Q: The target is the bacterial large ribosomal subunit protein uL24: MERARAMKMNIRKGDTVKVISGRDKGKQGEALSVSPTSGKVVVHQVNMARKAVKPDPKKNPQGGIIEMPAPIQASNLKLVCPRCEKPTKVKRSKDAEGKSSRKCGKCGELIDG

The starting binder is an 83-residue minibinder: DDDLEFDLYLQIREYFFKIIMRAEGEEDFEKSYKELEEFFKNILEYAKNKGVDEKTLKIFESMMKQILEQYRKLYEELKKQQQ

Predicted starting complex, target first:
């Protein structure tokens, strides 16, 4: 179960990703955290949840804004290949030991070192 | 494991938002600040005990420091307005 879900999730922590749909379409950022179980990813500077601390004339008349990224569905993201720098579909390949690795669907280069 | 680290990020984020929403009109900022520090300490200890790698722990620490600094800045602004 968990292994199959991990194989469906082509985005790993540290990847550069581009948002391909939704409110943040077109934005890019680094994947800070991924959840293979839920299929969600936290992406730097994407899906920013903002919380304004409400102004209070006696205590905080100016207010404040605090921002932290909220999780976004991995289906809304494409990996940006570190070699060709284009959003791409990830193709899986296996080495002689059976370990899965990721290839860029456009330039064919290995995404993992 | 990735799901563990993801769940910890959500806990940090959700707890921080709960603290700042509760702090609205709070006269006990120092109590809230101490609660936040203790929560962060417990999360880091839990993460270490579960074998979260050092790189990820440092990312959590950096994020927690930034959160505490943001919260301190809000408190300092409140104090200016009372002067």
């Amino acid at each position: 179960m968990e292994r199959a879900r991990a194989m469906k999730m082509n985005i790993r922590k540290g990847d550069t990703v581009k948002v391909i749909s939704g409110r943040d379409k077109g934005k890019q950022g680094e994947a800070l955290s991924v959840s293979p179980t839920s299929g969600k990813v936290v992406v730097h500077q994407v899906n920013m949840a903002r919380k304004a601390v409400k102004p209070d004339p006696k205590k905080n008349p100016q207010g404040g804004i605090i921002e932290m990224p909220a999780p976004i569905q991995a289906s809304n993201l494409k990996l940006v290949c570190p070699r060709c720098e284009k959003p791409t579909k990830v193709k899986r390949s296996k080495d002689a030991e059976g370990k899965s690795s990721r290839k860029c669907g456009k330039c064919g280069e290995l995404i993992d070192g | 494991d990735d799901d563990l680290e993801f769940d910890l990020y959500l806990q940090i984020r959700e707890y921080f938002f709960k603290i700042i929403m509760r702090a609205e009109g709070e006269e006990d900022f120092e109590k809230s600040y101490k609660e936040l520090e203790e929560f962060f300490k417990n999360i880091l200890e839990y993460a270490k005990n579960k074998g979260v790698d050092e790189k990820t722990l440092k990312i959590f620490e950096s994020m927690m420091k930034q959160i505490l600094e943001q919260y301190r800045k809000l408190y300092e602004e409140l104090k200016k307005q009372q002067q």

A: Every effect described here comes from comparing modelled complexes, so structures and outcomes alike are computed, not measured.

Q: What happens with D2M and E24W?

A: The pair is predicted to impair binding relative to the starting design, which serves as the reference. Binder Asp2 rests against the target's Val34 and Pro36, while binder Glu24 grazes target Lys54. Both loop positions trade an acid for a hydrophobic side chain, perhaps a poor fit for a lysine-rich target. The mutant cannot be placed reliably, so its contacts are unknown.

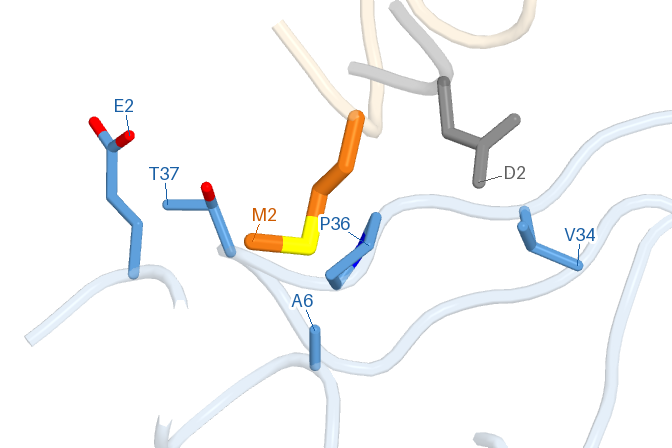
D2M laid onto the earlier pose, with the old side chain gray, the new one orange, and target residues including Val34 and Pro36 blue. The close-ups each come from a single predicted structure, whose polar contacts are dashed; the description keeps to bonds found in a majority of the models.

Q: How about Y9W, F16M and E77L?

A: This design is predicted to be damaging. In the binder's first helix, Tyr9 lies against target Val42 and Met68 and hydrogen-bonds to the backbone of Pro69, while Phe16 covers target Ile66. Binder Glu77, in the third helix, only brushes target Gly63. Tryptophan lacks tyrosine's hydroxyl and methionine lacks a flat ring, but with no dependable pose, neither can be singled out.

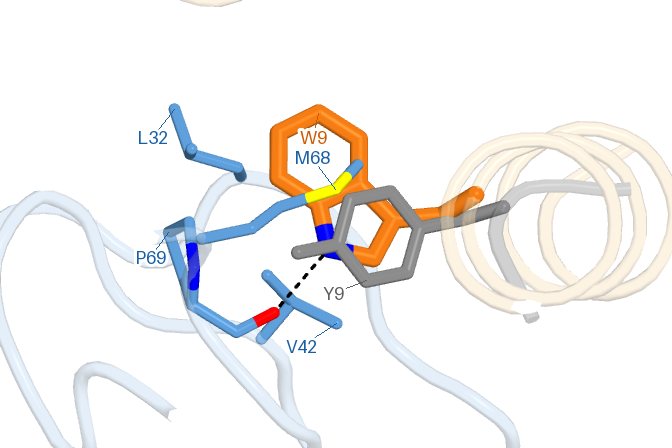
Y9W with target Leu32, Val42, Met68 and Pro69.

Q: And E5K with F16W?

A: Together they are predicted to impair binding, and the complex becomes uncertain. Binder Glu5 forms a salt bridge with target Lys13, which a lysine would be expected to repel. The larger ring at binder position 16 might also fit poorly against target Ile66.

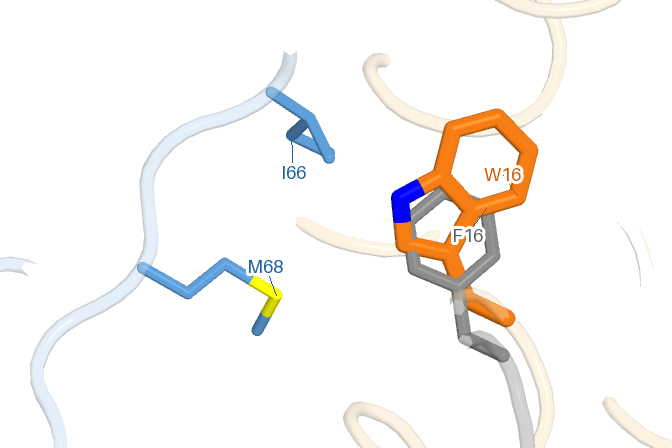
F16W with target Ile66 and Met68.

Q: What do I20L, M21I and E24D do?

A: Though chemically conservative, the set is predicted to be damaging. Binder Ile20 touches target Lys51 and Ile66, while binder Met21 and Glu24 just reach target Lys51 and Lys54, respectively. Changes in branching and length could disturb this end of the first helix, but no trustworthy pose emerges to show it.

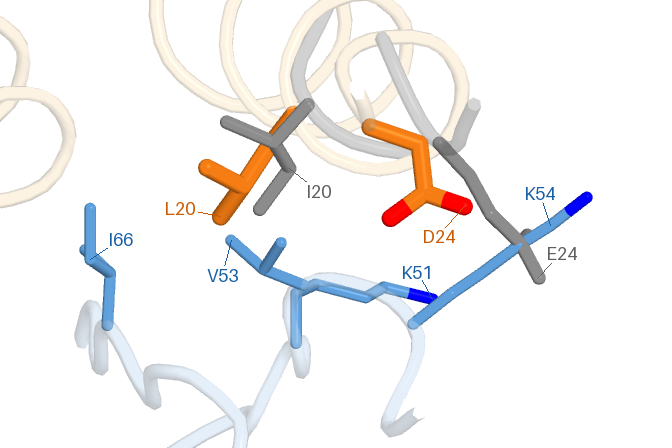
I20L and E24D with target Lys51, Val53, Lys54 and Ile66.

Q: What if E24D is paired with L78I?

A: That is also predicted to impair binding, leaving the binder's placement unclear. Binder Glu24 and Leu78 only skim target Lys54 and Asn60, respectively, so their contacts explain little. Isoleucine favors helices less than leucine does, which might matter within the third helix.

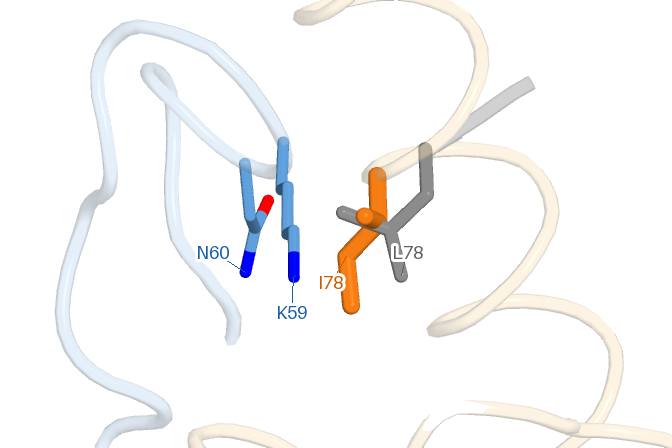
L78I laid onto the earlier pose, with target Lys59 and Asn60.

Q: How do L10W and F17Y fare?

A: They are predicted to be damaging. Binder Leu10 sits on target Pro71, and binder Phe17 on target Ala49 and Met68. Extra bulk and a polar hydroxyl may not fit these nonpolar contacts, although the mutant's pose is too uncertain to tell.

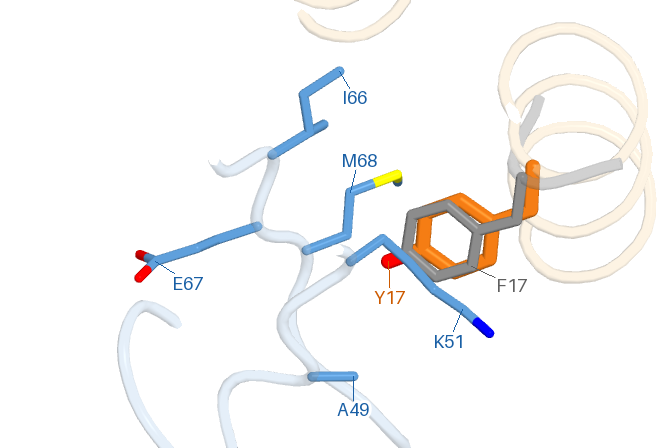
F17Y with target Ala49, Lys51, Ile66, Glu67 and Met68.

Q: What about E5K, R13Q and Q82G?

A: The combination is predicted to impair binding and yields no convincing pose. Binder Arg13 lies along target Met68 and Ala70 and hydrogen-bonds to the Pro69 backbone, while binder Gln82 has no lasting contact. The charge reversal opposite target Lys13 is again a plausible cause, but it is not isolated.

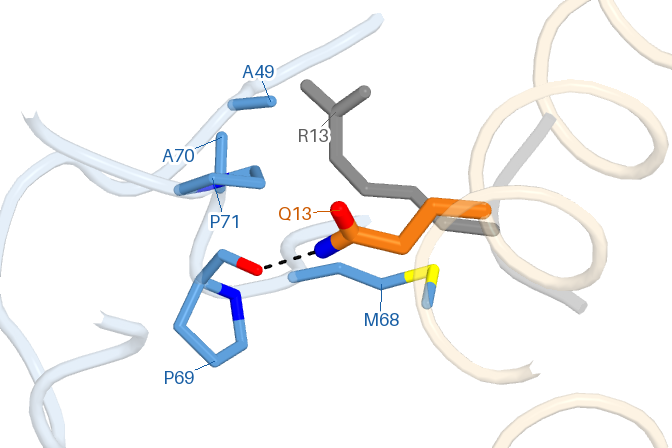
R13Q with target Ala49, Met68, Pro69, Ala70 and Pro71.

Q: And D3I, Y9R and L74R?

A: These are predicted to be damaging, with no settled arrangement for the complex. Binder Asp3 hydrogen-bonds to target Ser35 and Thr37, which an isoleucine side chain cannot do. The arginines put charge where binder Tyr9 meets target Val42 and Met68, and where binder Leu74 meets target Val53 and Ile66, both nonpolar patches.

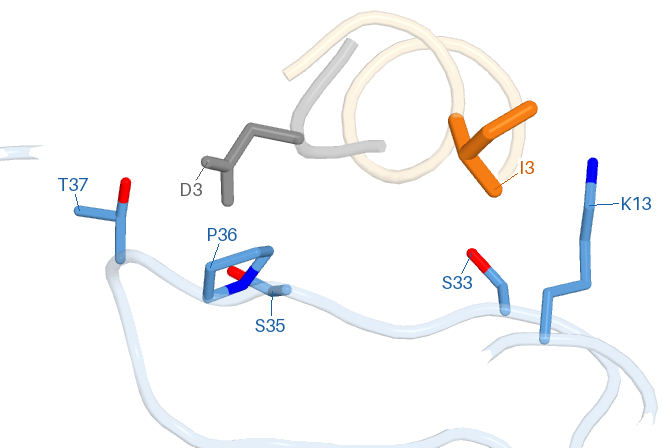
D3I laid onto the earlier pose, with target residues including Ser35, Pro36 and Thr37.

Q: What comes of I20A, K55L and Q82N?

A: This design is predicted to improve binding and becomes the reference. Binder Ala20 keeps the contact with target Ile66 but gives up Lys51. At two previously unengaged binder positions, Leu55 now leans on target Lys13 and Asn82 on target Lys59.

Elsewhere, binder Asp53 gains a salt bridge to target Lys13, and binder Phe17 reaches target Ile66 and Glu67. Binder Asp2 leaves target Val34 and Pro36, and binder Asp3 loses its bond to the target's Thr37 backbone. Removing a positive charge near target Lys13 may help, as may the smaller residue at binder position 20, but the credit is shared.

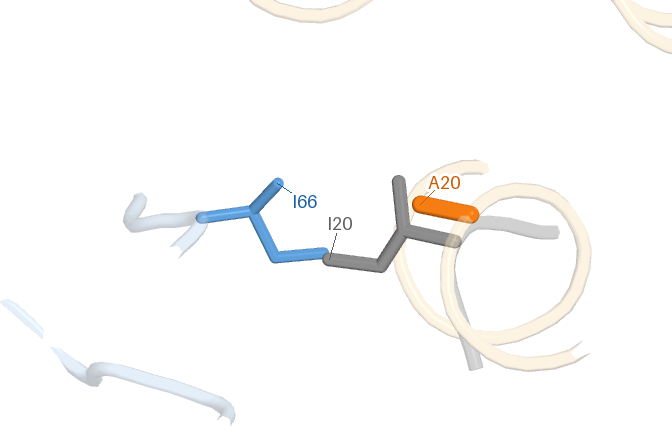
I20A with target Ile66, the old binder laid onto the new pose.

Q: What is the effect of M64I and Q81A?

A: Against the new reference, they are predicted to impair binding. Binder Gln81 rests on target Asn60 and hydrogen-bonds to the Gly63 backbone, whereas alanine only brushes target Lys59 and Asn60. Losing that polar hold is a likely cause. Binder position 64 has no persistent target contact either way, though it could affect the fold.

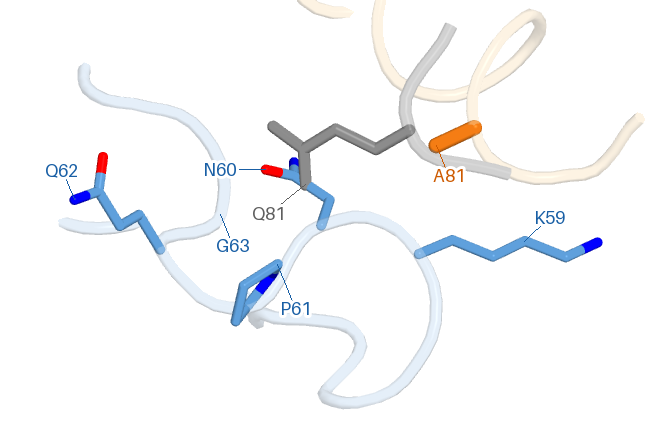
Q81A with the target loop from Lys59 to Gly63.

Q: How about E5D and K73R?

A: The pair is predicted to be advantageous, and both mutations join the reference. Binder Asp5 keeps the salt bridge to target Lys13 with a shorter side chain, while binder Arg73, like the lysine before it, does not engage the target. Binder Asp3 regains its bond to the target's Thr37 backbone, and binder Asn82 adds a backbone-to-backbone hydrogen bond with target Lys59. A small shift in seating may underlie the gain.

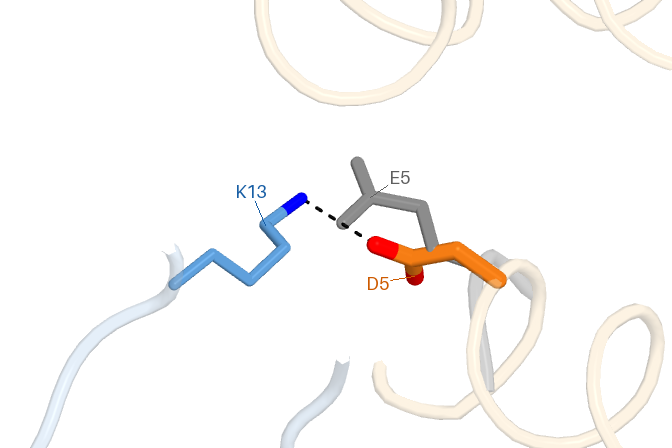
E5D with target Lys13.

Q: What do Y9S, E77H and Q81F do?

A: They are predicted to be severely damaging. Binder Ser9 hydrogen-bonds to target Ser33 but abandons tyrosine's contacts with Val42, Met68 and Pro69. Binder Gln81 lies along target Asn60 to Gln62 and bonds to the Gln62 and Gly63 backbone, whereas phenylalanine merely grazes Gln62. Binder His77 adds only a faint touch on target Gly63.

Binder Leu78 also loses target Gly63, and binder Asn82 its backbone bond to target Lys59. Weakening two separate parts of the interface probably explains the size of the drop.

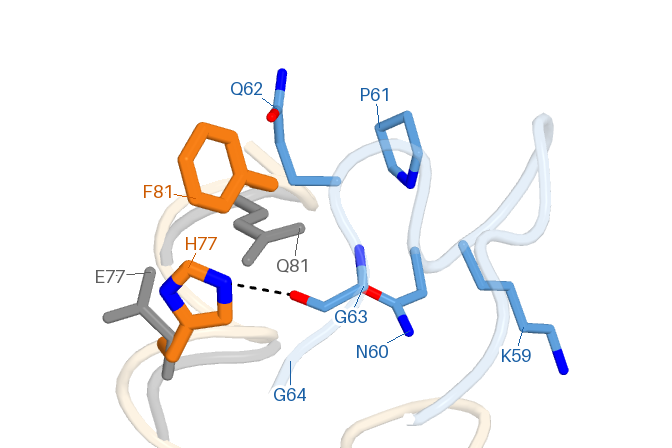
Q81F and E77H with target Lys59 through Gly64.

Q: And R13V alone?

A: It is predicted to be tolerated, with about the same result, so the reference keeps arginine. Binder Val13 holds on to target Met68 but not Ala70. Binder Tyr9 loses its contact with target Met68, and binder Asn82 its backbone bond to target Lys59. Arginine's charge and length thus seem dispensable here.

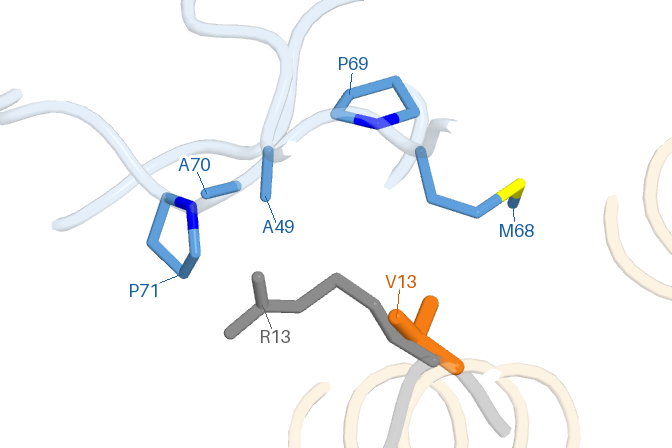
R13V with target Ala49, Met68, Pro69, Ala70 and Pro71.

Q: What about D2W, Y9E and Q70M?

A: This design is predicted to impair binding greatly, and no reliable pose is found. In the reference, binder Asp2 touches target Ala6, and binder Gln70 rests on target Ile66 while hydrogen-bonding to the Glu67 backbone. Methionine cannot replace that bond, and glutamate at binder position 9 would bring charge to target Val42 and Met68. Any of the mutations could contribute.

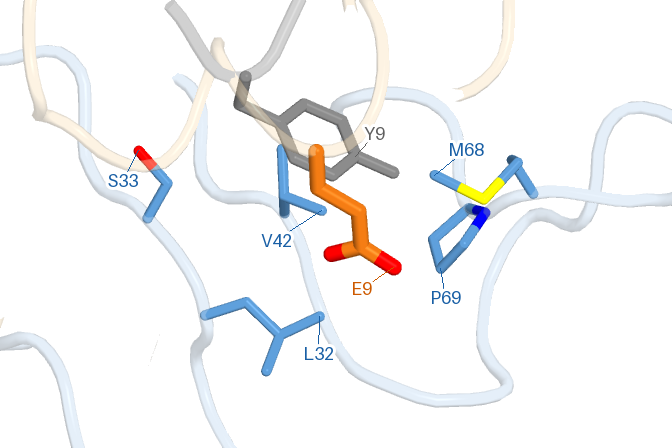
Y9E laid onto the earlier pose, with target residues including Val42, Met68 and Pro69.

Q: What does E61K do?

A: It is predicted to improve binding and is carried forward. Neither residue at this position in the binder's third helix makes steady contact with the target, so the contacts do not explain the gain.

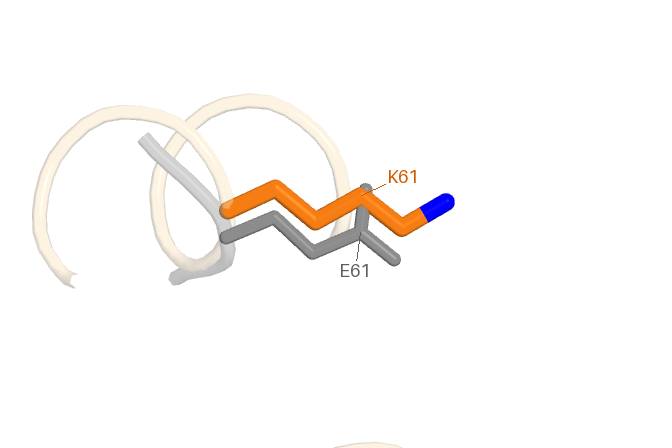
E61K, with no target residue close enough to be drawn.

Q: How do M63V and E77M fare?

A: They are predicted to be advantageous and enter the reference. Binder Val63 lightly touches target Leu32 as well as Met68, which methionine also skims. Binder Met77 settles on target Gly64, whereas glutamate only grazes Gln62. A flexible nonpolar chain may suit the exposed backbone at a glycine, though leucine and histidine here appear in poorer designs alongside other mutations.

Nearby, binder Leu78 moves from target Asn60 and Gly63 to Lys54. Binder Gln81 leaves target Pro61, meets Asp56 and hydrogen-bonds to the Lys54 backbone. Neither mutation can be credited alone.

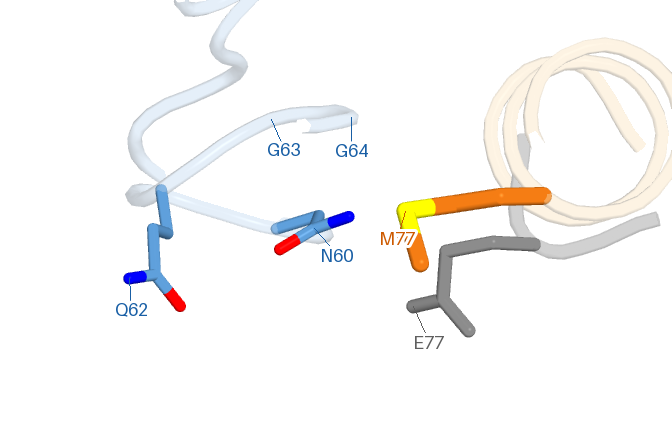
E77M with target Asn60, Gln62, Gly63 and Gly64.

Q: Which design is best overall?

A: The one combining E5D, I20A, K55L, E61K, M63V, K73R, E77M and Q82N. It is predicted to bind far better than the start, with a confidently modelled interface.

Its sequence is: DDDLDFDLYLQIREYFFKIAMRAEGEEDFEKSYKELEEFFKNILEYAKNKGVDELTLKIFKSVMKQILEQYRRLYEMLKKQNQ

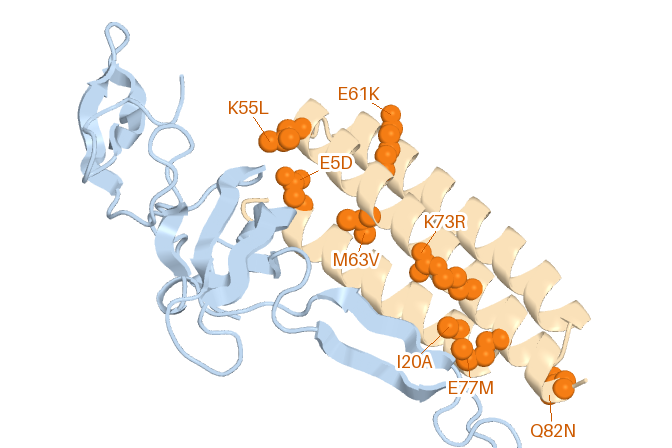
The final complex, with the target pale blue, the binder pale orange and side chains that differ from the start as orange spheres.

Q: What does this target want from a binder?

A: The predictions favor an aromatic and hydrophobic face on the binder's first helix. Phe6 covers the target's Ser33 to Ser35, Lys40, Val42 and Pro71. Binder Tyr9, Leu10, Phe16 and Phe17 extend that cover over target Ile66, Met68 and Pro71, with small Ala20 at the edge. Binder position 13 accepts arginine or valine. On the third helix, nonpolar Ile67, Leu74 and Met77 meet target Met68, Val53 and Gly64.

Around this core, they favor acids facing the target's lysines: binder Asp5 and Asp53 at Lys13, with uncharged Leu55 alongside, and binder Glu24 at Lys54. Hydrogen bonds complete the interface, from binder Asp3 to target Ser35 and Thr37, and from binder Gln70 and Gln81 to the target backbone.

They lean against positive charge near target Lys13, charged or bulkier residues on the nonpolar patches, and replacing binder Tyr9 or Gln81. These cautions come from combined mutations, so they are less certain for any single position.